# A nanobody against 8-oxo-dGTP diphosphatase

The starting design is a nanobody that sits across a helix and nearby loops of 8-oxo-dGTP diphosphatase from a Planctomycetota bacterium. All structures and binding effects here are model predictions, so experiments might show otherwise.

Target sequence: MSVIAVAVVVRHGCVLVGRRAENAPEAAGLDEFPGGKVEAGEAPASAAARECLEESGIAVRIDGLLHRASSVATHGPLEILFFAASALDDREEPLVPFAWIPITELAGRCFPPANARVVELLAQGRS

Starting nanobody: EVQLVESGGGVVQPGGSLRLSCVASRISISSNFMAWYRQTPGNQRDWLATIGPDGRTSYADSVKGRFTVSRDNAKNTVYLQMNSLRPEDTALYYCRDGSTGYWGQGTLVTVSS

Here is the predicted structure of the unmutated complex.
Amino acid sequence: MSVIAVAVVVRHGCVLVGRRAENAPEAAGLDEFPGGKVEAGEAPASAAARECLEESGIAVRIDGLLHRASSVATHGPLEILFFAASALDDREEPLVPFAWIPITELAGRCFPPANARVVELLAQGRS
Amino acid sequence: EVQLVESGGGVVQPGGSLRLSCVASRISISSNFMAWYRQTPGNQRDWLATIGPDGRTSYADSVKGRFTVSRDNAKNTVYLQMNSLRPEDTALYYCRDGSTGYWGQGTLVTVSS
Repeated sequence: MSVIAVAVVVRHGCVLVGRRAENAPEAAGLDEFPGGKVEAGEAPASAAARECLEESGIAVRIDGLLHRASSVATHGPLEILFFAASALDDREEPLVPFAWIPITELAGRCFPPANARVVELLAQGRS
Repeated sequence: EVQLVESGGGVVQPGGSLRLSCVASRISISSNFMAWYRQTPGNQRDWLATIGPDGRTSYADSVKGRFTVSRDNAKNTVYLQMNSLRPEDTALYYCRDGSTGYWGQGTLVTVSS
């Protein structure tokens, strides 16, 4: 069982979103929130913050668990933990390929299926 | 005021080595993630390496095997050992406290014959 921790970072009506590489092994060209594998001995909330920093350059405070999803990956079952997060410096711009995307524009973007509930929650103003 | 101060930058020939230091003041970094980034003119800052409070490290593919991040909590300091330097490693190098978001001022590394 692998655990993935994901940061759902909201700032001024925008959410931090990146585009997966076109040559990615899964979900190529789809949008994603920053995140990655929780390492042995690492708290999942800490992993979400760490991965967000490494991938997008945005330092965050984790505000709490927002959603949990299950999936099956190439190497077995996968649990994905989505954390609500706030940027520590709301003037900071993310690293490519991440950008601040207006939540009102999420309907026109394609996310992996495991993200669907989070995208619905953001669109409804629930986080 | 919290400060992160990088040092150790300079001019070095290709194939050479440098060791960068990042000293924190007015905060303890012993429980924090610390990271190194670099920036070339006209480009965004690129993540290079992270070291956790438990000593766990991670590296960007571009520097893996050549750069080593380490920490000395007693000195409140993080290091970046850079070996086998290449001209494309020429950049301004920044230390960052990933748990608080603070940046250092940067130290310049120039790799040139």

Numbering is sequential along each chain, with no antibody scheme. At the target's helix, binder Phe33 rests against Ser46 and Arg50, Tyr37 hydrogen-bonds to the Leu53 backbone, and Trp47, Thr50 and Ser58 gather around Glu54. Among the target's loops, binder Arg56 reaches Glu39 and Ala40, Gln44 meets Leu95 and Val96, and Arg96 and Trp103 engage Glu92.

Mutations are always in the binder, and the residues they touch are the target's. Each mutant is made from and compared with the current lead, initially the starting design.

## The CDRs along the target's helix and loops

In F33Y+S58H+T100L, Phe33 lies against target Ser46 and Arg50, Ser58 hydrogen-bonds to Glu54, and Thr100 grazes Leu88. Is this mutant affinity-enhancing, affinity-reducing or affinity-neutral?

Prediction: Affinity-reducing. The model cannot place it with confidence. Histidine may fail to replace the serine's hydrogen bond, but any of the mutations could be responsible.

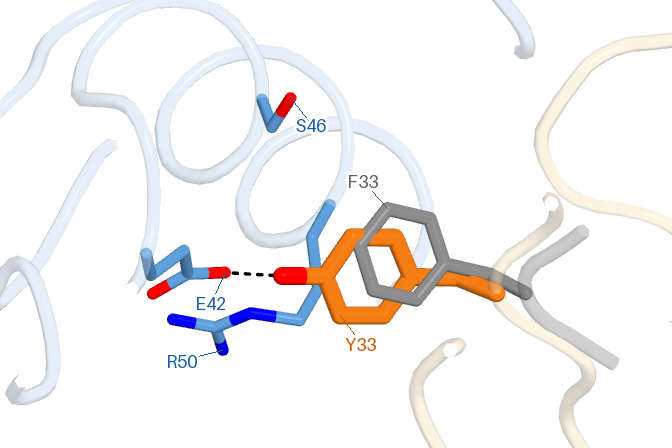
F33Y beside target Glu42, Ser46 and Arg50, with the old side chain gray, the new one orange and target residues blue. In every panel, a dashed line is a polar contact in that particular model; the text goes by what most predictions agree on, which may be fewer bonds.

Gly101 in CDR3 skims target Ala59 and Leu88. For binding, is G101I an upgrade or a downgrade?

Prediction: A downgrade, with no reliable pose. A branched side chain may crowd this edge or restrict a backbone that needs glycine's flexibility.

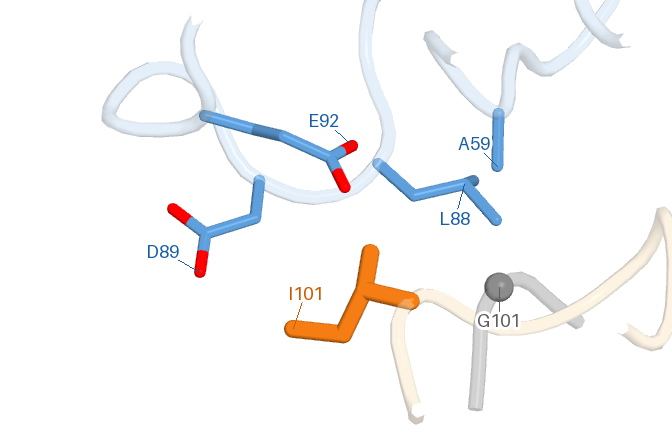
G101I near target Ala59, Leu88, Asp89 and Glu92.

Ser58 in CDR2 offers target Glu54 a hydrogen bond. How would binding shift with S58R?

Prediction: It would probably strengthen greatly. Arg58 forms salt bridges with target Glu39, Glu51 and Glu54 and lies along Arg50 and Glu54, while binder Thr50 gains contact with Arg50. A long, positive side chain seems to suit this acidic cluster enough to outweigh the like charge of Arg50. This mutant becomes the current lead.

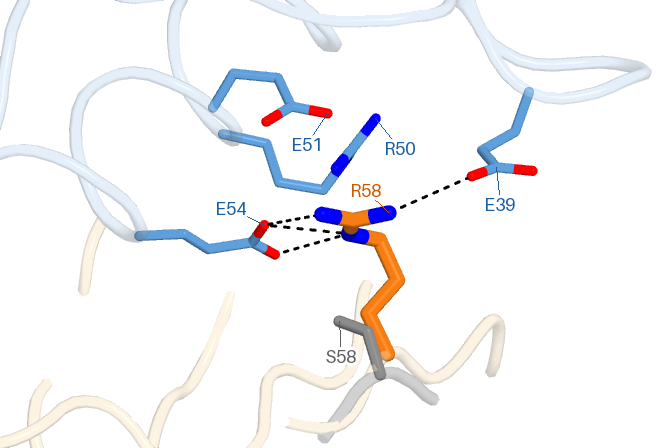
S58R among target Glu39, Arg50, Glu51 and Glu54.

## CDR1 and CDR2 around the target's Arg50

In the current lead, Phe33 leans on target Arg50. Does F33Q enhance affinity, reduce it or leave it alone?

Prediction: It sharply reduces affinity, and the pose becomes uncertain. An aromatic ring offers arginine a broad, flat surface, which flexible glutamine probably cannot match.

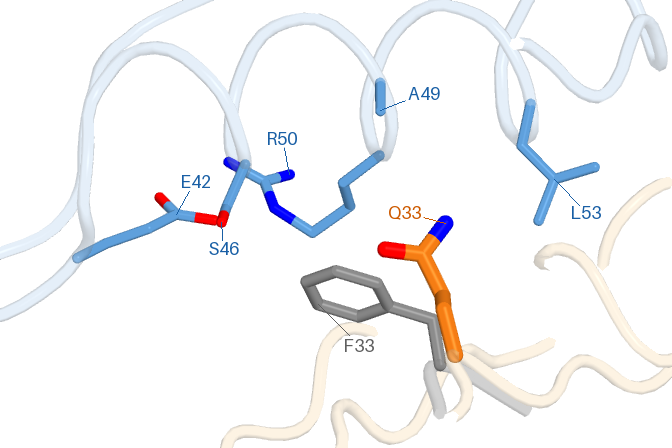
F33Q beside target Ser46, Arg50 and Leu53.

R56L+T100V+G101F replaces Arg56, which touches target Glu39 and hydrogen-bonds to the Ala40 backbone, along with Thr100, which brushes Leu88, and Gly101, which brushes Ala59 and Leu88. Upgrade or downgrade?

Prediction: A large downgrade, without a dependable pose. Bulk at position 101 is a suspect, given G101I, though the other mutations may contribute.

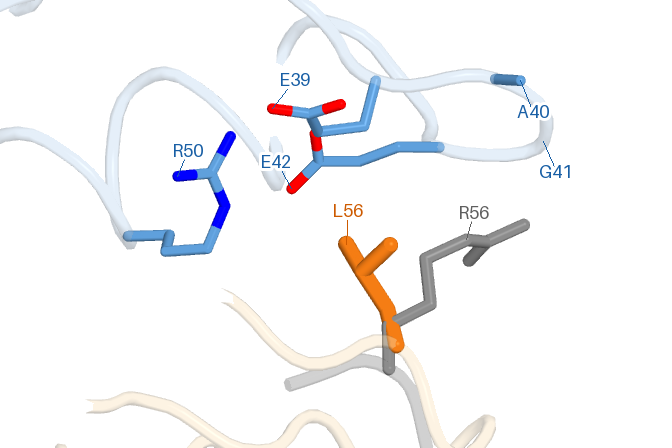
R56L near target Glu39, Ala40 and Glu42.

Asn32 in CDR1 has no lasting contact with the target. What would N32T do to binding?

Prediction: It would likely weaken it. Thr32 makes no lasting contact either, so the contacts do not explain the loss.

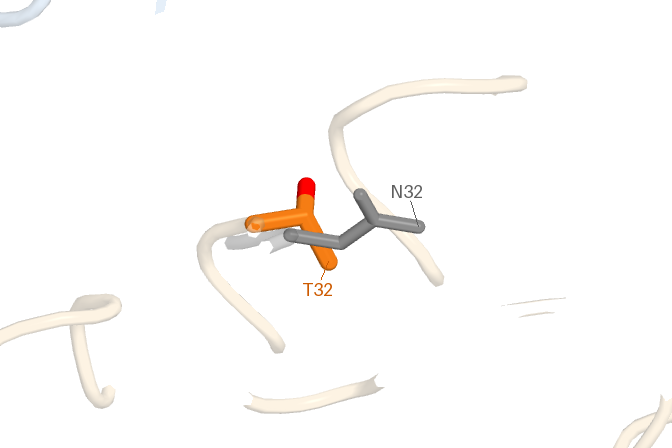
N32T, with no target residue close enough to draw.

F33Y+D54Q+R56I alters Phe33, against target Arg50; Asp54, which has no regular partner; and Arg56, beside Glu39 and bonded to the Ala40 backbone. How should its effect on affinity be classed?

Prediction: Affinity-enhancing. Tyr33 hydrogen-bonds to target Glu42 and nestles against Glu42, Ser46 and Arg50. Ile56 gives up the backbone bond but touches Glu39 and Glu42, while Gln54 has no regular partner. Binder Arg58 now also lies against Glu39, and Thr50 loses its packing with Glu54 but keeps the hydrogen bond.

Tyrosine plausibly adds a polar anchor while preserving the ring. However, F33Y also appeared in a losing mutant, and no mutation here can be credited alone. All are carried into the new current lead.

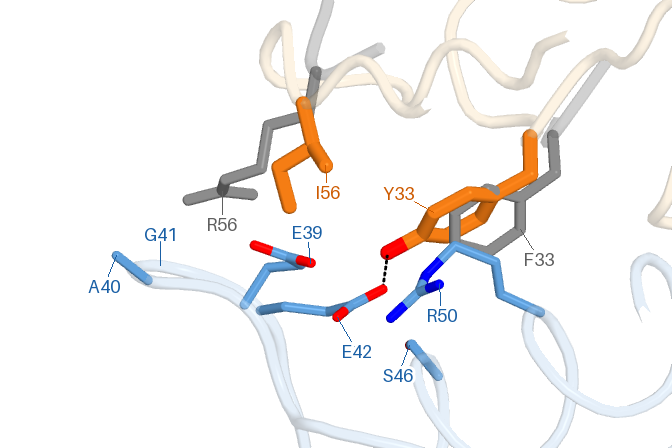
F33Y and R56I beside target Glu39, Glu42, Ser46 and Arg50.

Y33F+Q54G+R58S changes Tyr33, bonded to target Glu42; the unpartnered Gln54; and Arg58, paired with Glu39, Glu51 and Glu54. Is it a step up or down for binding?

Prediction: A long step down, with no trustworthy pose. Losing the salt bridges is a likely cause, since S58R alone helped so much. The missing hydroxyl and the new glycine could add to it.

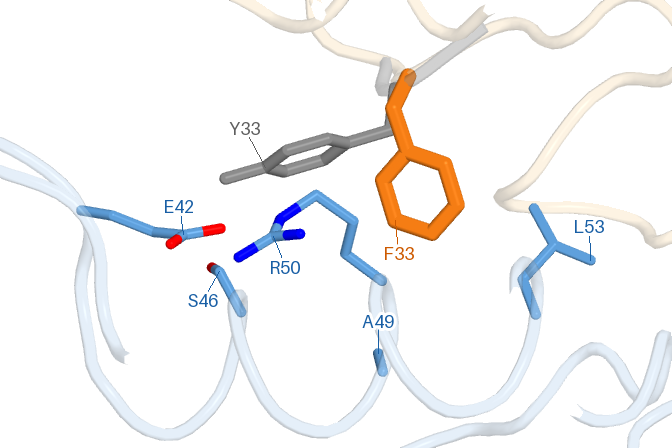
Y33F beside target Glu42, Ser46 and Arg50.

Binder Thr50 touches target Arg50 and hydrogen-bonds to Glu54. How would binding respond to T50N?

Prediction: It would likely weaken greatly, and no convincing pose emerges. Asparagine can form hydrogen bonds too, but its different reach and shape may not fit between these partners.

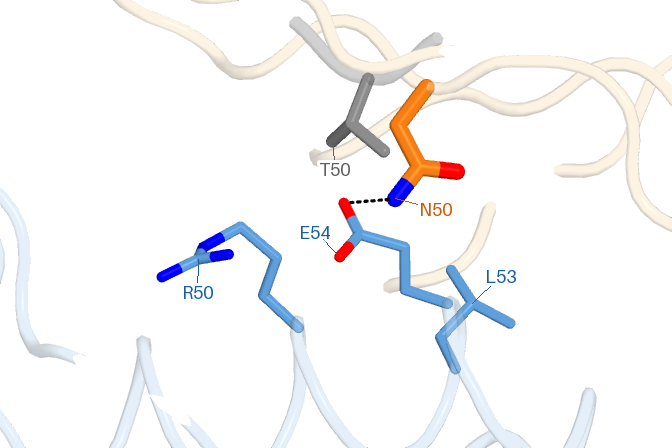
T50N near target Arg50, Leu53 and Glu54.

Y33W+I56M+S99Y replaces Tyr33, set against target Glu42, Ser46 and Arg50; Ile56, against Glu39 and Glu42; and Ser99, just within reach of Leu88. Enhancing, reducing or neutral for affinity?

Prediction: Strongly affinity-reducing, with the placement unresolved. Each new side chain is larger or longer, so crowding is plausible, though its location is unknown.

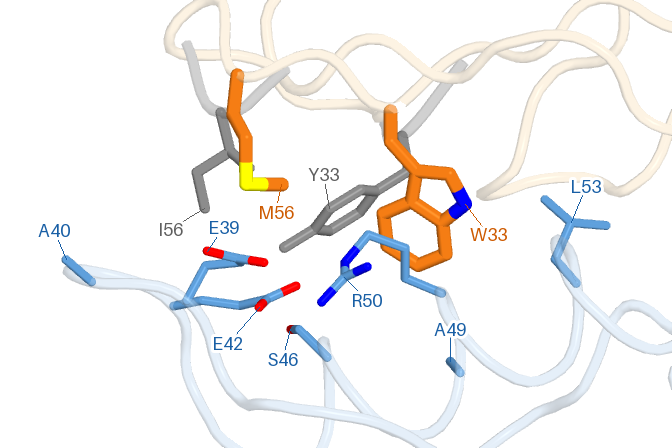
Y33W and I56M near target Glu39, Glu42, Ser46 and Arg50.

## The glutamate cluster and CDR3

In R58S+G98P+T100A, Arg58 pairs with the target's glutamates, Gly98 lightly touches Leu53, Ala59 and Leu88, and Thr100 skims Leu88. Is binding upgraded or downgraded?

Prediction: Heavily downgraded, and the model settles on no clear pose. Serine cannot supply the salt bridges, and proline may also distort CDR3.

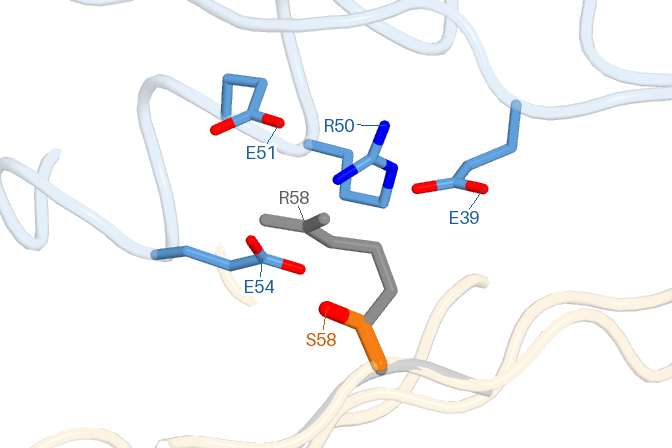
R58S laid onto the current lead's pose, with target Glu39, Arg50, Glu51 and Glu54.

R58E+R96F+G101N changes Arg58 in the glutamate cluster, Gly101 near target Ala59 and Leu88, and Arg96, which touches Leu53, hydrogen-bonds to the Gly57 backbone and forms a salt bridge with Glu92. Which way would binding move?

Prediction: It would likely fall steeply, with no credible pose. Glu58 would bring negative charge to an acidic patch, and Phe96 cannot pair with Glu92. Their shares of the loss, and that of Asn101, cannot be separated.

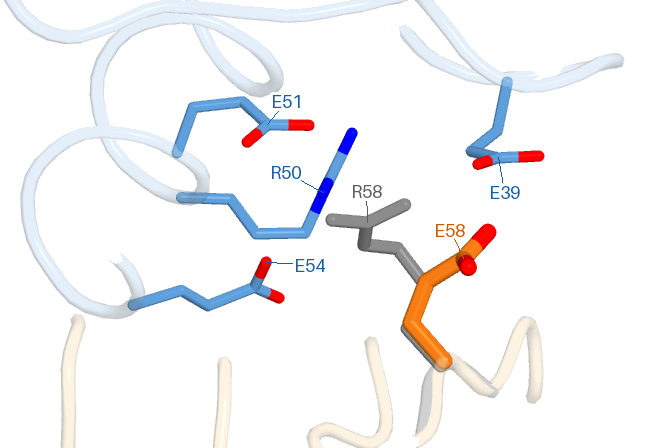
R58E overlaid on the current lead's pose, among target Glu39, Arg50, Glu51 and Glu54.

T50V+R58Y+G101H swaps out Thr50, bonded to target Glu54; Arg58, paired with Glu39, Glu51 and Glu54; and Gly101, at the fringe by Ala59 and Leu88. Which affinity category fits?

Prediction: Strongly affinity-reducing, with the pose in doubt. Valine has threonine's shape without its hydroxyl, and tyrosine lacks arginine's charge, so Glu54 may be left poorly partnered. His101 could also interfere.

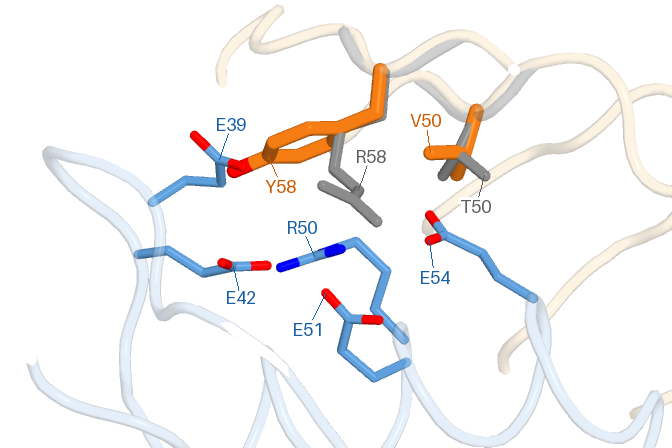
R58Y and T50V laid onto the current lead's pose, near target Glu39, Arg50, Glu51 and Glu54.

Y33F+I56T+R96K alters Tyr33, bonded to target Glu42; Ile56, touching Glu39 and Glu42; and Arg96, which engages Leu53, Gly57 and Glu92. An upgrade or a downgrade?

Prediction: A large downgrade, lacking a reliable pose. Lysine keeps the charge but may not bridge Gly57 and Glu92 as arginine's broad tip can. Weaker contact with Glu42 through positions 33 and 56 is also possible.

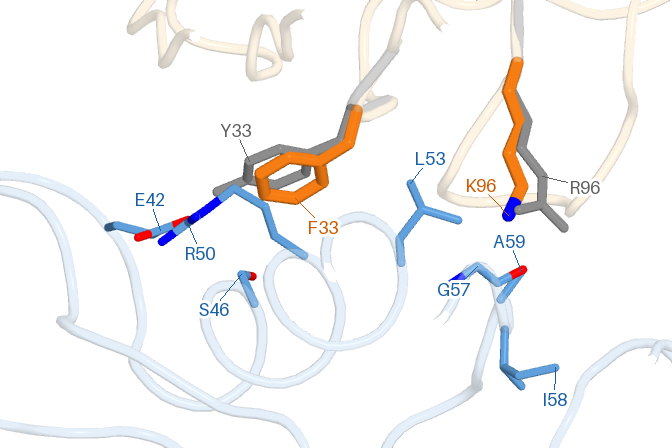
R96K and Y33F overlaid on the current lead's pose, with target Glu42, Arg50, Leu53 and Gly57.

## The helix from Ser46 to Glu54

Binder Thr50 meets target Arg50 and gives Glu54 a hydrogen bond. How would binding shift with T50S?

Prediction: It would likely weaken greatly. Ser50 keeps the Glu54 bond but loses contact with Arg50. Binder Tyr33 also leaves Glu42 and Ser46 and hydrogen-bonds to Glu54 instead. Threonine's methyl group therefore seems to support both the local packing and the tyrosine's position. With T50N, this suggests that hydrogen bonding alone is insufficient here.

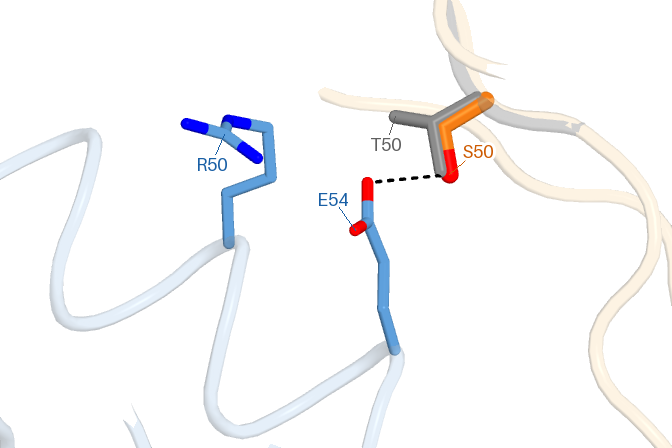
T50S beside target Arg50 and Glu54.

Y33F+I56V+R96F replaces Tyr33 and Ile56, both touching target Glu42, and Arg96, which links Gly57 and Glu92. Is affinity enhanced, reduced or unchanged?

Prediction: Greatly reduced, with no secure placement. The phenylalanines cannot make the polar bonds of the side chains they replace, and valine offers less surface. Any of these losses may matter.

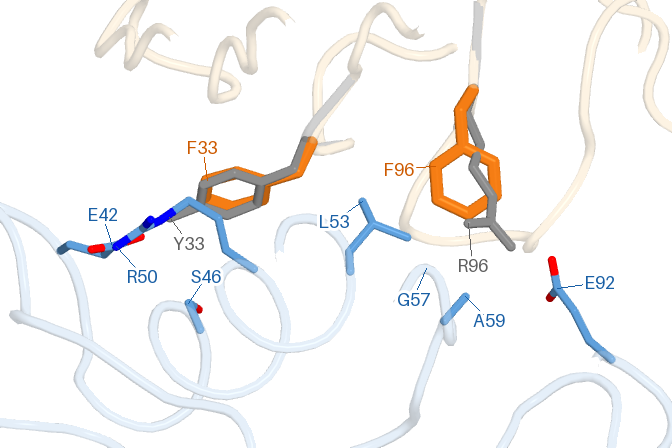
Y33F and R96F laid onto the current lead's pose, with target Glu42, Arg50, Gly57 and Glu92.

Y33H+T50N+I56L changes Tyr33, by target Glu42, Ser46 and Arg50; Thr50, by Arg50 and Glu54; and Ile56, by Glu39 and Glu42. Does binding step up or down?

Prediction: Far down, and the pose is indeterminate. T50N was already damaging alone, so this says little about histidine or leucine.

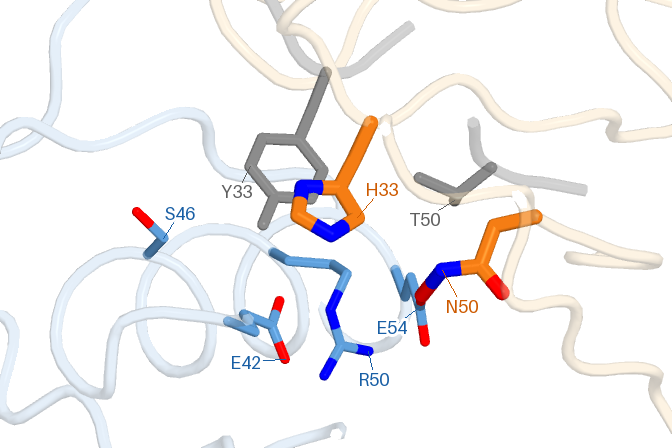
Y33H and T50N near target Glu42, Ser46, Arg50 and Glu54.

Gly98 in CDR3 makes only glancing contact with target Leu53, Ala59 and Leu88. What would G98V do to binding?

Prediction: It would likely weaken it sharply, leaving no dependable pose. Although these neighbours are nonpolar, there may be no room for a side chain, or the loop may need glycine's backbone angles.

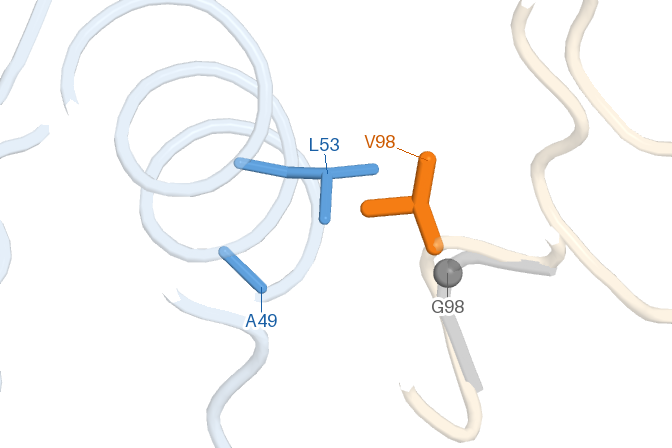
G98V overlaid on the current lead's pose, beside target Ala49 and Leu53.

G98I puts isoleucine at the same glycine, close to target Leu53. Is it affinity-enhancing, affinity-reducing or affinity-neutral?

Prediction: Strongly affinity-reducing, again without a clear pose. The agreement with valine suggests that branched side chains fit poorly here.

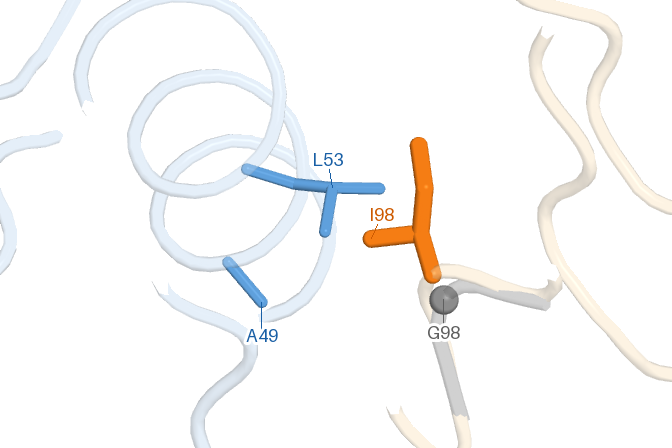
G98I laid onto the current lead's pose, beside target Ala49 and Leu53.

## What the target wants from a binder

The best design overall carries F33Y+D54Q+R56I+S58R. It is predicted to bind far better than the starting design, with a confidently modelled interface.

Final nanobody: EVQLVESGGGVVQPGGSLRLSCVASRISISSNYMAWYRQTPGNQRDWLATIGPQGITRYADSVKGRFTVSRDNAKNTVYLQMNSLRPEDTALYYCRDGSTGYWGQGTLVTVSS

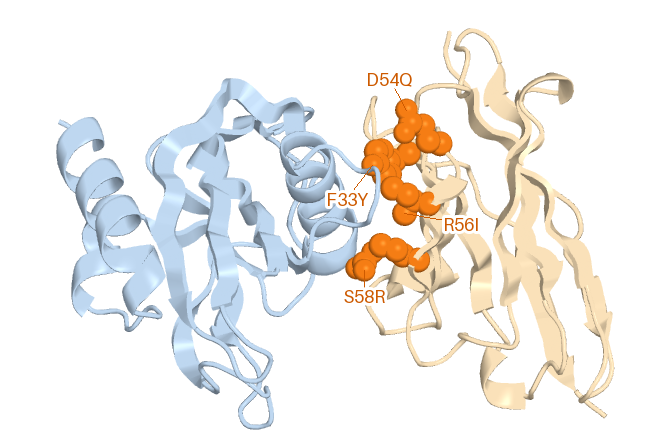
The final complex, with the target pale blue, the binder pale orange and the side chains that differ from the start as orange spheres.

The predictions favor arginine at binder position 58, reaching target Glu39, Glu51 and Glu54; this is the clearest gain from a single mutation. They favor threonine at 50, with a hydroxyl for Glu54 and a methyl group that appears to support contact with Arg50. Position 33 seems to need an aromatic ring against Arg50. Tyrosine there also reaches Glu42, as does isoleucine at 56, though their benefit is seen only together with Gln54.

Binder Arg96 looks worth keeping for target Gly57 and Glu92, although it was never changed alone. Framework residues Tyr37, Gln44, Trp47 and Trp103 complete the modelled interface and were not varied.

The predictions argue against removing the positive charge at 58, shrinking or reshaping Thr50, and putting branched side chains in place of Gly98 or Gly101. They also favor keeping Asn32, a reminder that a residue can matter without steadily touching the target.